Side-chain replacements in a nanobody designed against a DUF3168 protein

The target is a DUF3168 domain-containing protein from Paenibacillus.

Target sequence: MSVEQLRGQIIRALEQYYPEVPVYDGGEEPGEAYFYPGLISATYDRQREGRYMAIYRFGIRYKKASLLEGEHCADGLSEALAMMQGEAGAYRIVRQAWEAGAAEEGPLFTADFMLYLQSERTEAQKIARMSGGERLK

Starting nanobody, numbered sequentially: EVQLVESGGGLVQAGGSLGLSCSASGLTVSSYPMGWYRQAPGKQREFVARIFLKGHTIYADTVKGRFTISRDNAKNTVYLQMNSLKPEDTAVYYCSSIRGRDDIYWGQGTLVTVSS

Structure prediction before any mutation:
């Protein structure tokens, strides 16, 4: 699963659960309160044979929301993300956090998505070794 | 089997009030987000209100301040209290539940007619 695919799933969950809240994706900034999802960080922990454990930290900023509306949204976002996890186990949410922002920034909801990735180079190397292992064993 | 059954629709004068009920079976209203949508003749179904598991609520801008969603977990029922009704609120009102990705359950609907 790519970062782009995960972002797409987050946007769909936001639109399903909060259909009246625009989701900003790089165009003209909405005049009303809106969600601004974005990747904050990606970390990759090398495992074995080109396998990586990746943690993608995504943030959902709730811009132009009232303080109370922002605080209530934390539970709703947690519920929306829980429903995403019902799909096939492509990732696991291992941390969720909410924090108040400066007045102009709005609150930030973050979630850490853990997933296992296989290097395309290492996958090709395994295939070559399996074919070559048949030669070299 | 999930069933959502709306009731309480009818004819009401503009400026009046009306309460809708949604009785659920096959699901627990406190375990899933519950909502109301509406569809006027010849128009697309539009969002009205949602109540989340922990009780916070959201509303469409067109009904904010006039409509209130609530639930009674003991009766497994969701309500929509509609105040200050306008002719533009005339629609079939549907109860909804989000059970998973792309898994939305709908009731049969109840007609609300607001006369001027």
């Amino acid at each position: 699963m790519s970062v782009e695919q995960l972002r797409g799933q987050i946007i769909r969950a936001l639109e399903q659960y909060y259909p009246e809240v625009p989701v900003y994706d790089g165009g003209e900034e909405p005049g009303e309160a809106y969600f601004y999802p974005g990747l904050i960080s990606a970390t990759y922990d090398r495992q074995r044979e080109g396998r990586y454990m990746a943690i993608y930290r995504f943030g959902i900023r709730y811009k132009k929301a009232s303080l109370l509306e922002g605080e209530h949204c934390a539970d709703g976002l947690s519920e929306a993300l829980a429903m995403m996890q019902g799909e096939a186990g492509a990732y696991r949410i291992v941390r969720q956090a909410w924090e108040a922002g400066a007045a102009e920034e709005g609150p930030l909801f973050t979630a850490d998505f853990m997933l296992y990735l296989q290097s395309e180079r290492t996958e090709a190397q395994k295939i070559a070794r399996m074919s070559g292992g048949e030669r070299l064993k | 089997e999930v069933q959502l059954v709306e009731s309480g629709g009818g004819l009401v004068q503009a400026g009046g009030s009306l309460g809708l009920s949604c009785s659920a079976s096959g699901l627990t209203v406190s375990s899933y987000p519950m909502g109301w949508y509406r569809q006027a003749p010849g128009k697309q179904r539009e969002f009205v209100a949602r109540i989340f598991l922990k009780g916070h609520t959201i509303y469409a801008d067109t009904v904010k301040g006039r409509f209130t969603i609530s639930r009674d977990n003991a009766k497994n029922t969701v309500y929509l209290q509609m105040n200050s009704l306008k002719p533009e609120d005339t629609a079939v009102y549907y109860c909804s539940s989000i059970r998973g990705r792309d898994d939305i359950y709908w009731g049969q609907g109840t007609l609300v007619t607001v006369s001027s």

All structures and binding outcomes here are computed predictions, not measurements.

(1) The binder receives R to L at position 50, H to Q at position 56 and I to V at position 58, all in CDR2. Versus the starting design, the initial baseline, this variant is predicted to bind far worse. Originally, R50 hydrogen-bonds to the backbone of target Q16 and Y17, while H56 and I58 rest against target H72 and Y18, respectively. No reliable complex emerges, possibly because leucine cannot supply arginine's side-chain hydrogen bonds.

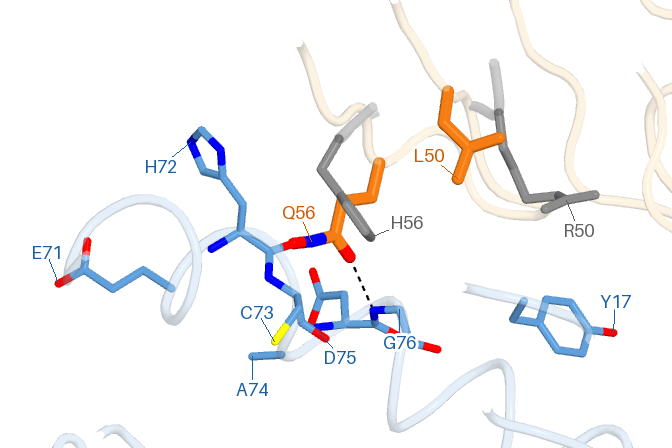
Binder R to L at position 50 and H to Q at position 56, with old side chains gray, new ones orange and target residues, including Y17 and H72, blue. Only one of the repeated predictions is pictured each time, with dashes for its possible hydrogen bonds; only those that persist from model to model count as bonds in the text.

(2) The binder carrying F to W at position 52, L to F at position 53 and D to S at position 102 greatly underperforms the baseline in predicted binding. In the baseline's CDR2, F52 sits among target Y17, Y18, G76 and E79, and L53 also meets E79. D102 in CDR3 only grazes target Q16. The variant cannot be placed confidently, and the larger rings may crowd the target helices.

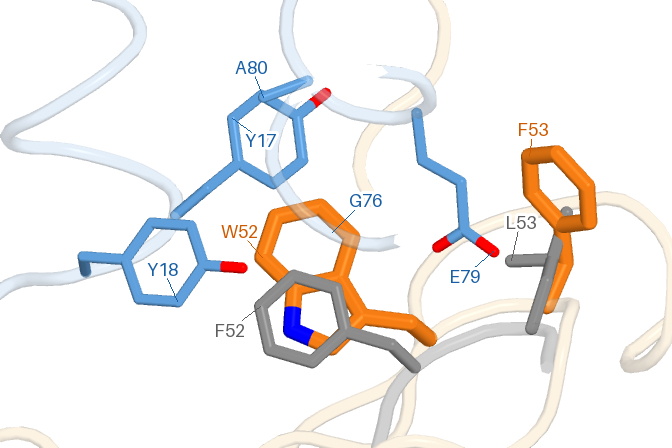
F to W at position 52 and L to F at position 53, with target Y17, Y18 and E79.

(3) The variant with F to Y at position 52, K to L at position 54 and I to M at position 58 is expected to bind far less tightly than the baseline. Its geometry is uncertain, but leucine cannot reproduce the salt bridge from binder K54 to target D75. An added hydroxyl may also fit poorly where binder F52 packs.

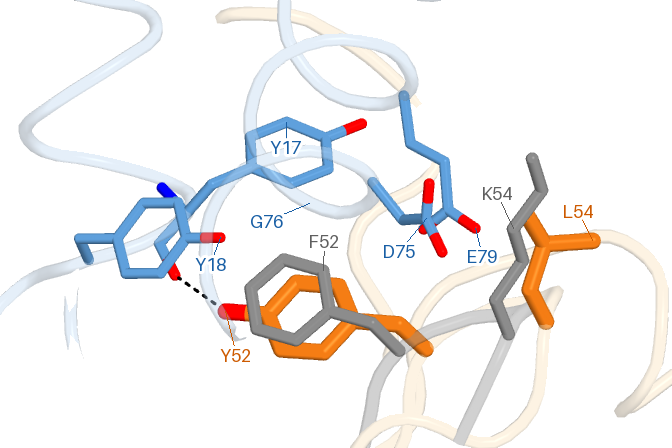
F to Y at position 52 and K to L at position 54, with target Y17, D75 and E79.

(4) Applied to CDR3, R to Y at position 101 and I to S at position 104 are predicted to benefit binding. Binder R101 forms a salt bridge with target E87 but lies near the positive target R12. Y101 instead packs against target Q9, R12, M84 and E87, plausibly relieving repulsion. Position 104 stays peripheral. Binder G100 and D102 gain backbone hydrogen bonds to target Q16, while binder Y32 loses its packing against target M83. This variant becomes the baseline.

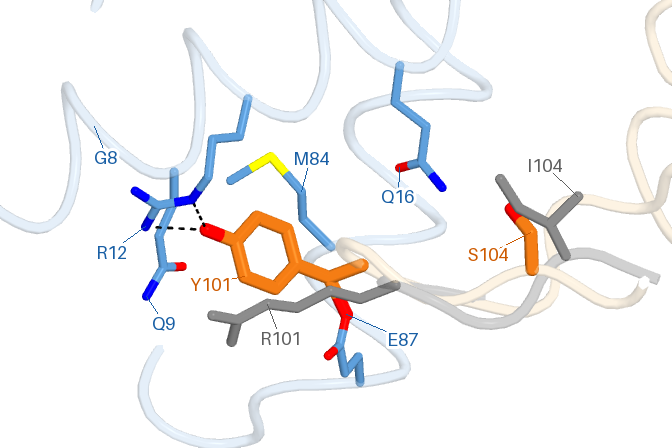
R to Y at position 101 and I to S at position 104, with target R12, Q16 and E87.

(5) Versus the new baseline, R to E at position 50, Y to W at position 101 and D to N at position 102 give far worse predicted binding. No dependable arrangement is found. Glutamate cannot donate the hydrogen bonds that binder R50 offers the target backbone, although the bulk of tryptophan in CDR3 could also contribute.

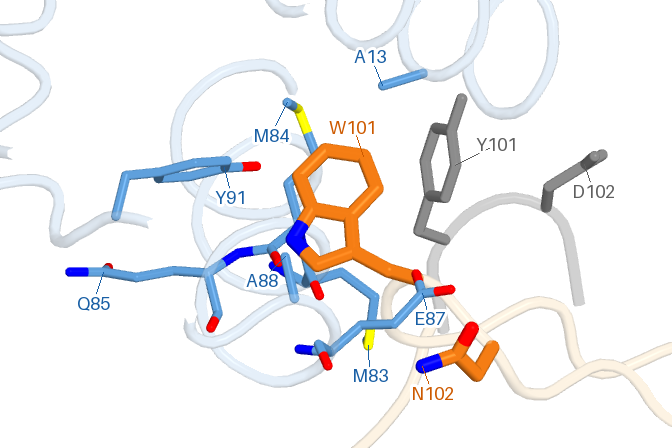
Y to W at position 101 and D to N at position 102, overlaid on the baseline pose with target A13, M83 and E87.

(6) With P to L at position 33, K to F at position 54 and Y to R at position 101, the binder falls far short of the baseline in computed binding. Its placement is unresolved. The replacements remove a CDR1 proline that lies against target Y17, eliminate the charge partner of target D75, and may restore repulsion with target R12.

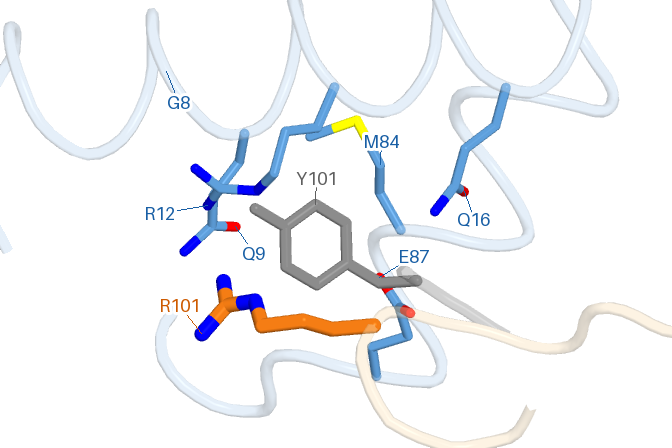
Y to R at position 101, with target Q9, R12 and E87.

(7) The variant with L to Y at position 53 and H to S at position 56 is predicted to bind much less tightly than the baseline. No trustworthy complex results. Tyrosine may be too large beside target E79, or serine too small to replace histidine against target H72.

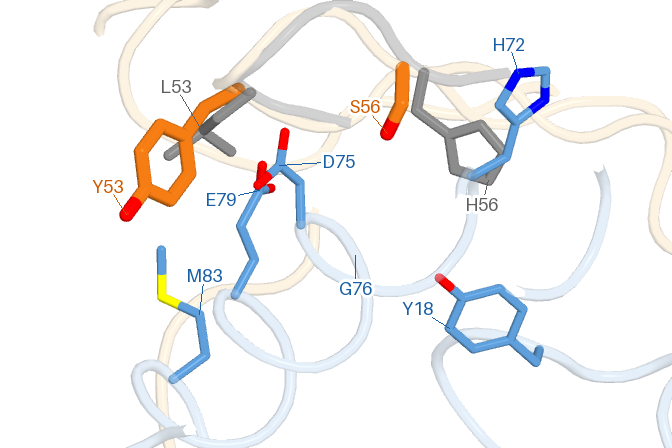
L to Y at position 53 and H to S at position 56, with target H72 and E79.

(8) Together, K to N at position 54 and S to H at position 104 are predicted to be detrimental to binding. Binder N54 keeps the backbone hydrogen bond to target E79, but trades the salt bridge with target D75 for a hydrogen bond, probably a poorer match for this acidic patch. H104 makes no lasting contact. The CDR3 backbone bonds to target Q16 also disappear, and new contacts with target A13, Y17 and M83 apparently do not compensate.

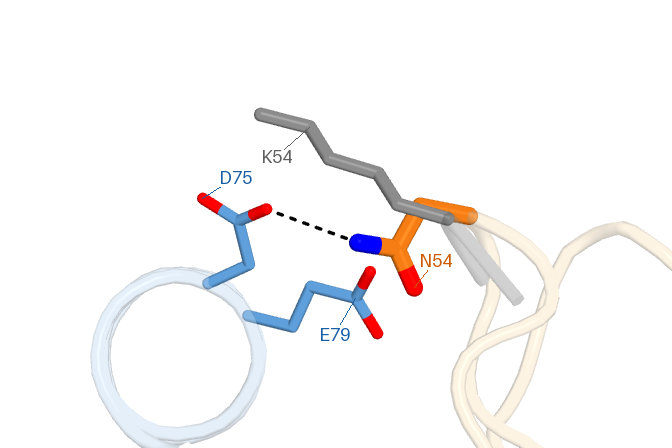
K to N at position 54, with target D75 and E79.

(9) Versus the baseline, a variant with Y to W at position 32, P to G at position 33 and G to R at position 100 is modelled as binding far worse. Its orientation is uncertain. Binder Y32 has no stable contact to lose, but glycine removes the proline ring from target Y17 and may loosen CDR1. Arginine could also disturb the CDR3 backbone near target Q16.

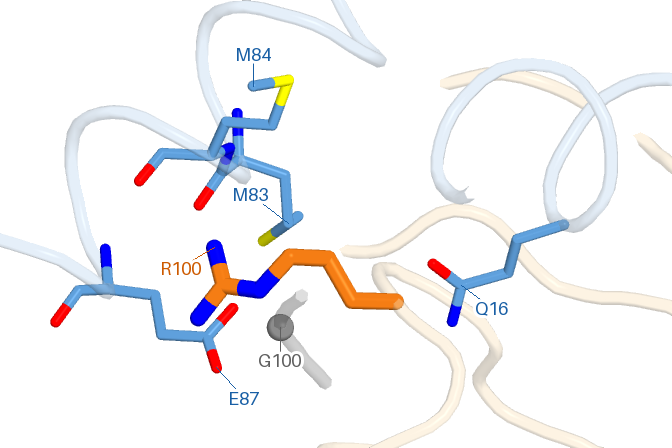
G to R at position 100, overlaid on the baseline pose with target Q16, M83 and E87.

(10) The binder carrying L to P at position 53 and Y to R at position 101 is expected to underperform the baseline by a wide margin. It finds no convincing fit. Proline lacks an amide hydrogen, which probably costs the backbone bond to target E79, and arginine may again be repelled by target R12.

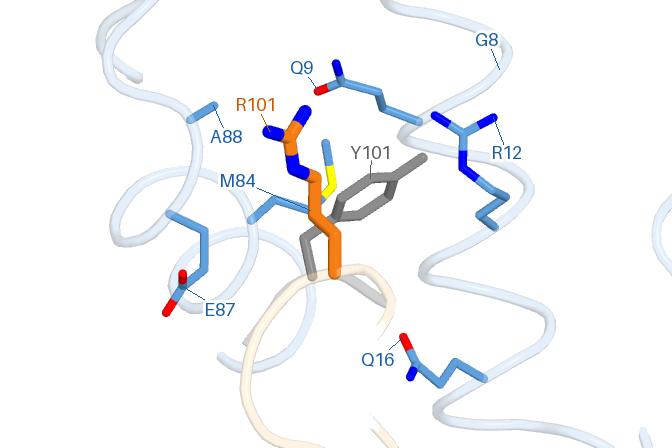
Y to R at position 101, with target R12, M84 and E87.

(11) The variant with L to T at position 53, R to K at position 99 and Y to L at position 101 is predicted to bind more tightly than the baseline. Binder T53 keeps leucine's contacts with target E79 and adds a side-chain hydrogen bond, although binder K54 loses its backbone bond to that residue. L101 still meets target Q9 and R12, but exchanges M84 and E87 for A13 and M83, a nonpolar surface that plausibly suits leucine. Position 99 remains marginal. All three replacements are carried forward.

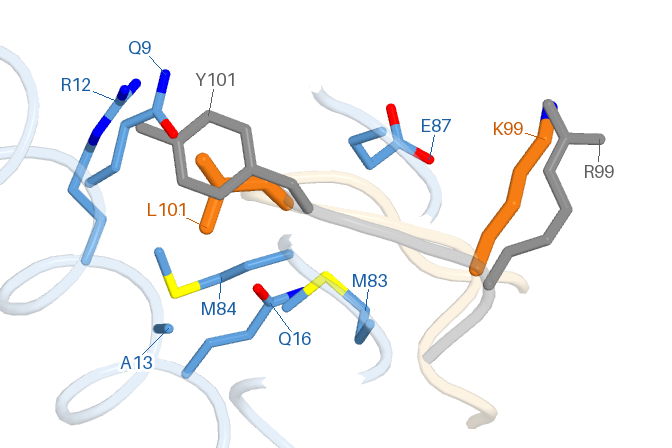
Y to L at position 101 and R to K at position 99, with target R12, A13, M83 and E87.

(12) Applied together, Y to K at position 32, T to I at position 53 and Y to R at position 59 are predicted to benefit binding. Binder I53 gives up threonine's side-chain hydrogen bond to target E79 but keeps the packing and backbone bond, and binder K54 regains its own backbone bond there. K32 makes no persistent contact, and R59 only brushes target E20, against which framework F47 no longer packs. These contacts do not clearly explain the gain, though added positive charge may complement the acidic target. This variant becomes the baseline.

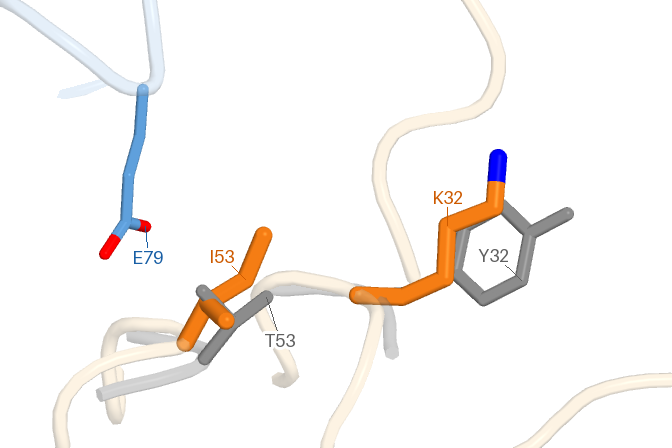
T to I at position 53 and Y to K at position 32, with target E79.

(13) Versus this baseline, I to F at position 98, D to H at position 102 and D to T at position 103 give far worse predicted binding. Binder D102 by now forms a salt bridge with target R12, which H102 replaces with a hydrogen bond to that residue's backbone. F98 keeps target Q16 and Y17 and also reaches M83, but binder R50 and L101 lose packing against target Y17 and Q9, respectively. Position 103 hardly engages. Lost charge pairing and displacement by the larger ring are both plausible causes.

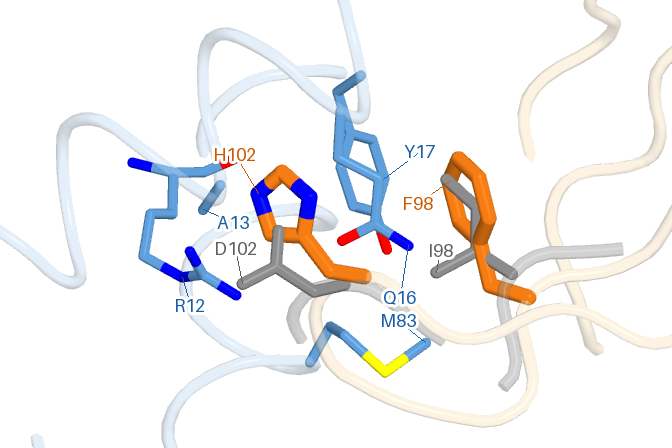
I to F at position 98 and D to H at position 102, with target R12, Y17 and M83.

(14) The binder carrying G to K at position 100 and D to F at position 102 underperforms the baseline in modelled binding. K100 preserves the backbone bond to target Q16. F102 still lies against target R12 but loses both the salt bridge and its own backbone bond to target Q16, making it the likelier cause.

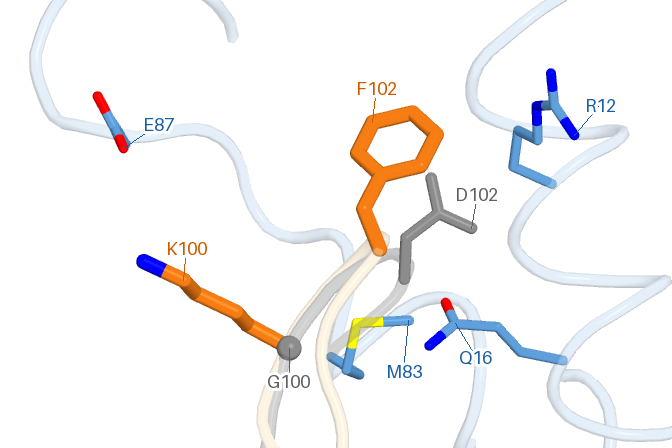
G to K at position 100 and D to F at position 102, with target R12 and Q16.

(15) The variant with R to A at position 50, H to F at position 56 and G to R at position 100 is expected to bind far less tightly than the baseline. As in variants 1 and 5, removing binder R50 coincides with an unresolved complex. Its bonds to the backbone of target Q16 and Y17 may therefore anchor the interface, although none of these variants changes it alone.

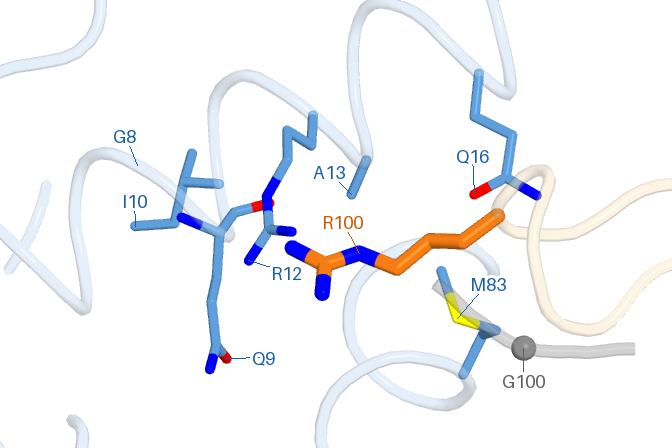
G to R at position 100, overlaid on the baseline pose with target Q9, R12 and Q16.

(16) In combination, I to L at position 53, H to F at position 56 and L to R at position 101 are predicted to weaken binding. Binder L53 retains the contacts with target E79, and F56 keeps target H72 and D75 while adding G76. R101 hydrogen-bonds to target Q9 but abandons packing against target R12, A13 and M83, and brings like charge near R12, the most evident liability. Binder D102 also loses its packing against target R12 and its bond to Q16, and binder R50 its packing against target Y17.

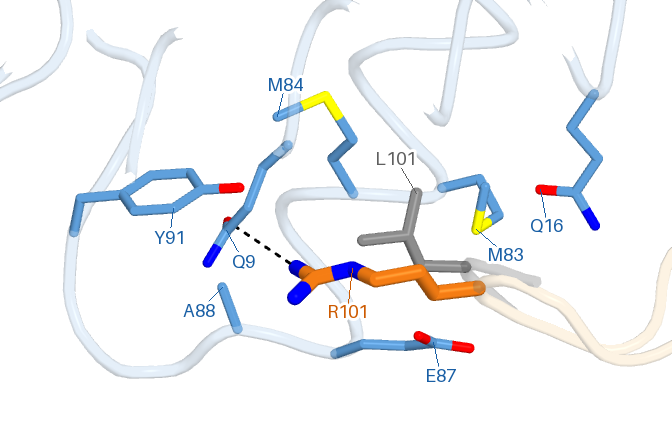
L to R at position 101, with target Q9, M83 and E87.

The best design is variant 12, which builds on variants 4 and 11 and differs from the start by K32, I53, R59, K99, L101 and S104. It has a confidently modelled interface and is predicted to bind far better than the starting nanobody.

Final sequence: EVQLVESGGGLVQAGGSLGLSCSASGLTVSSKPMGWYRQAPGKQREFVARIFIKGHTIRADTVKGRFTISRDNAKNTVYLQMNSLKPEDTAVYYCSSIKGLDDSYWGQGTLVTVSS

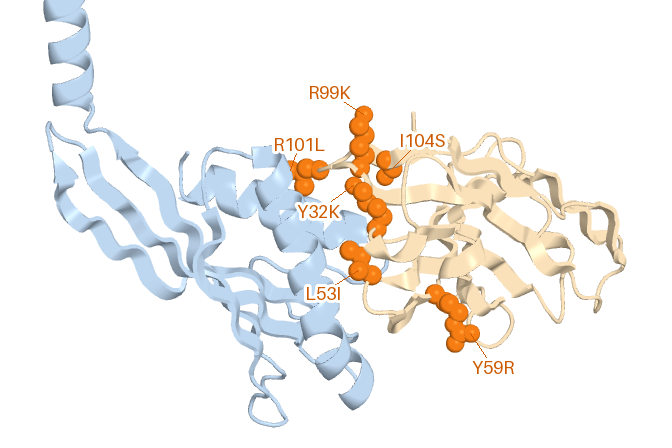
The final complex, with the target pale blue, the binder pale orange and side chains that differ from the start as orange spheres.

Against this target, the predictions favor a CDR2 with arginine at position 50 to bond the backbone of target Q16 and Y17, and phenylalanine at 52 to fit among target Y17, Y18, G76 and E79. Position 53 suits a moderately sized, nonaromatic residue such as isoleucine, with its backbone free to bond target E79, and position 54 suits lysine opposite target D75. Binder P33, F47, I58 and I98 supply nonpolar packing along target Q16 to P19, while binder H56 covers target H72 and D75. In CDR3, the favored pairing near target R12 is an uncharged leucine at 101 and an aspartate at 102, with backbone bonds from 100 and 102 to target Q16.

The predictions disfavor replacing binder P33, R50 or F52, removing the charge of K54 or D102, placing proline or an aromatic ring at 53, and returning arginine to 101. Because every variant combines replacements, each of these preferences is an inference from recurring patterns.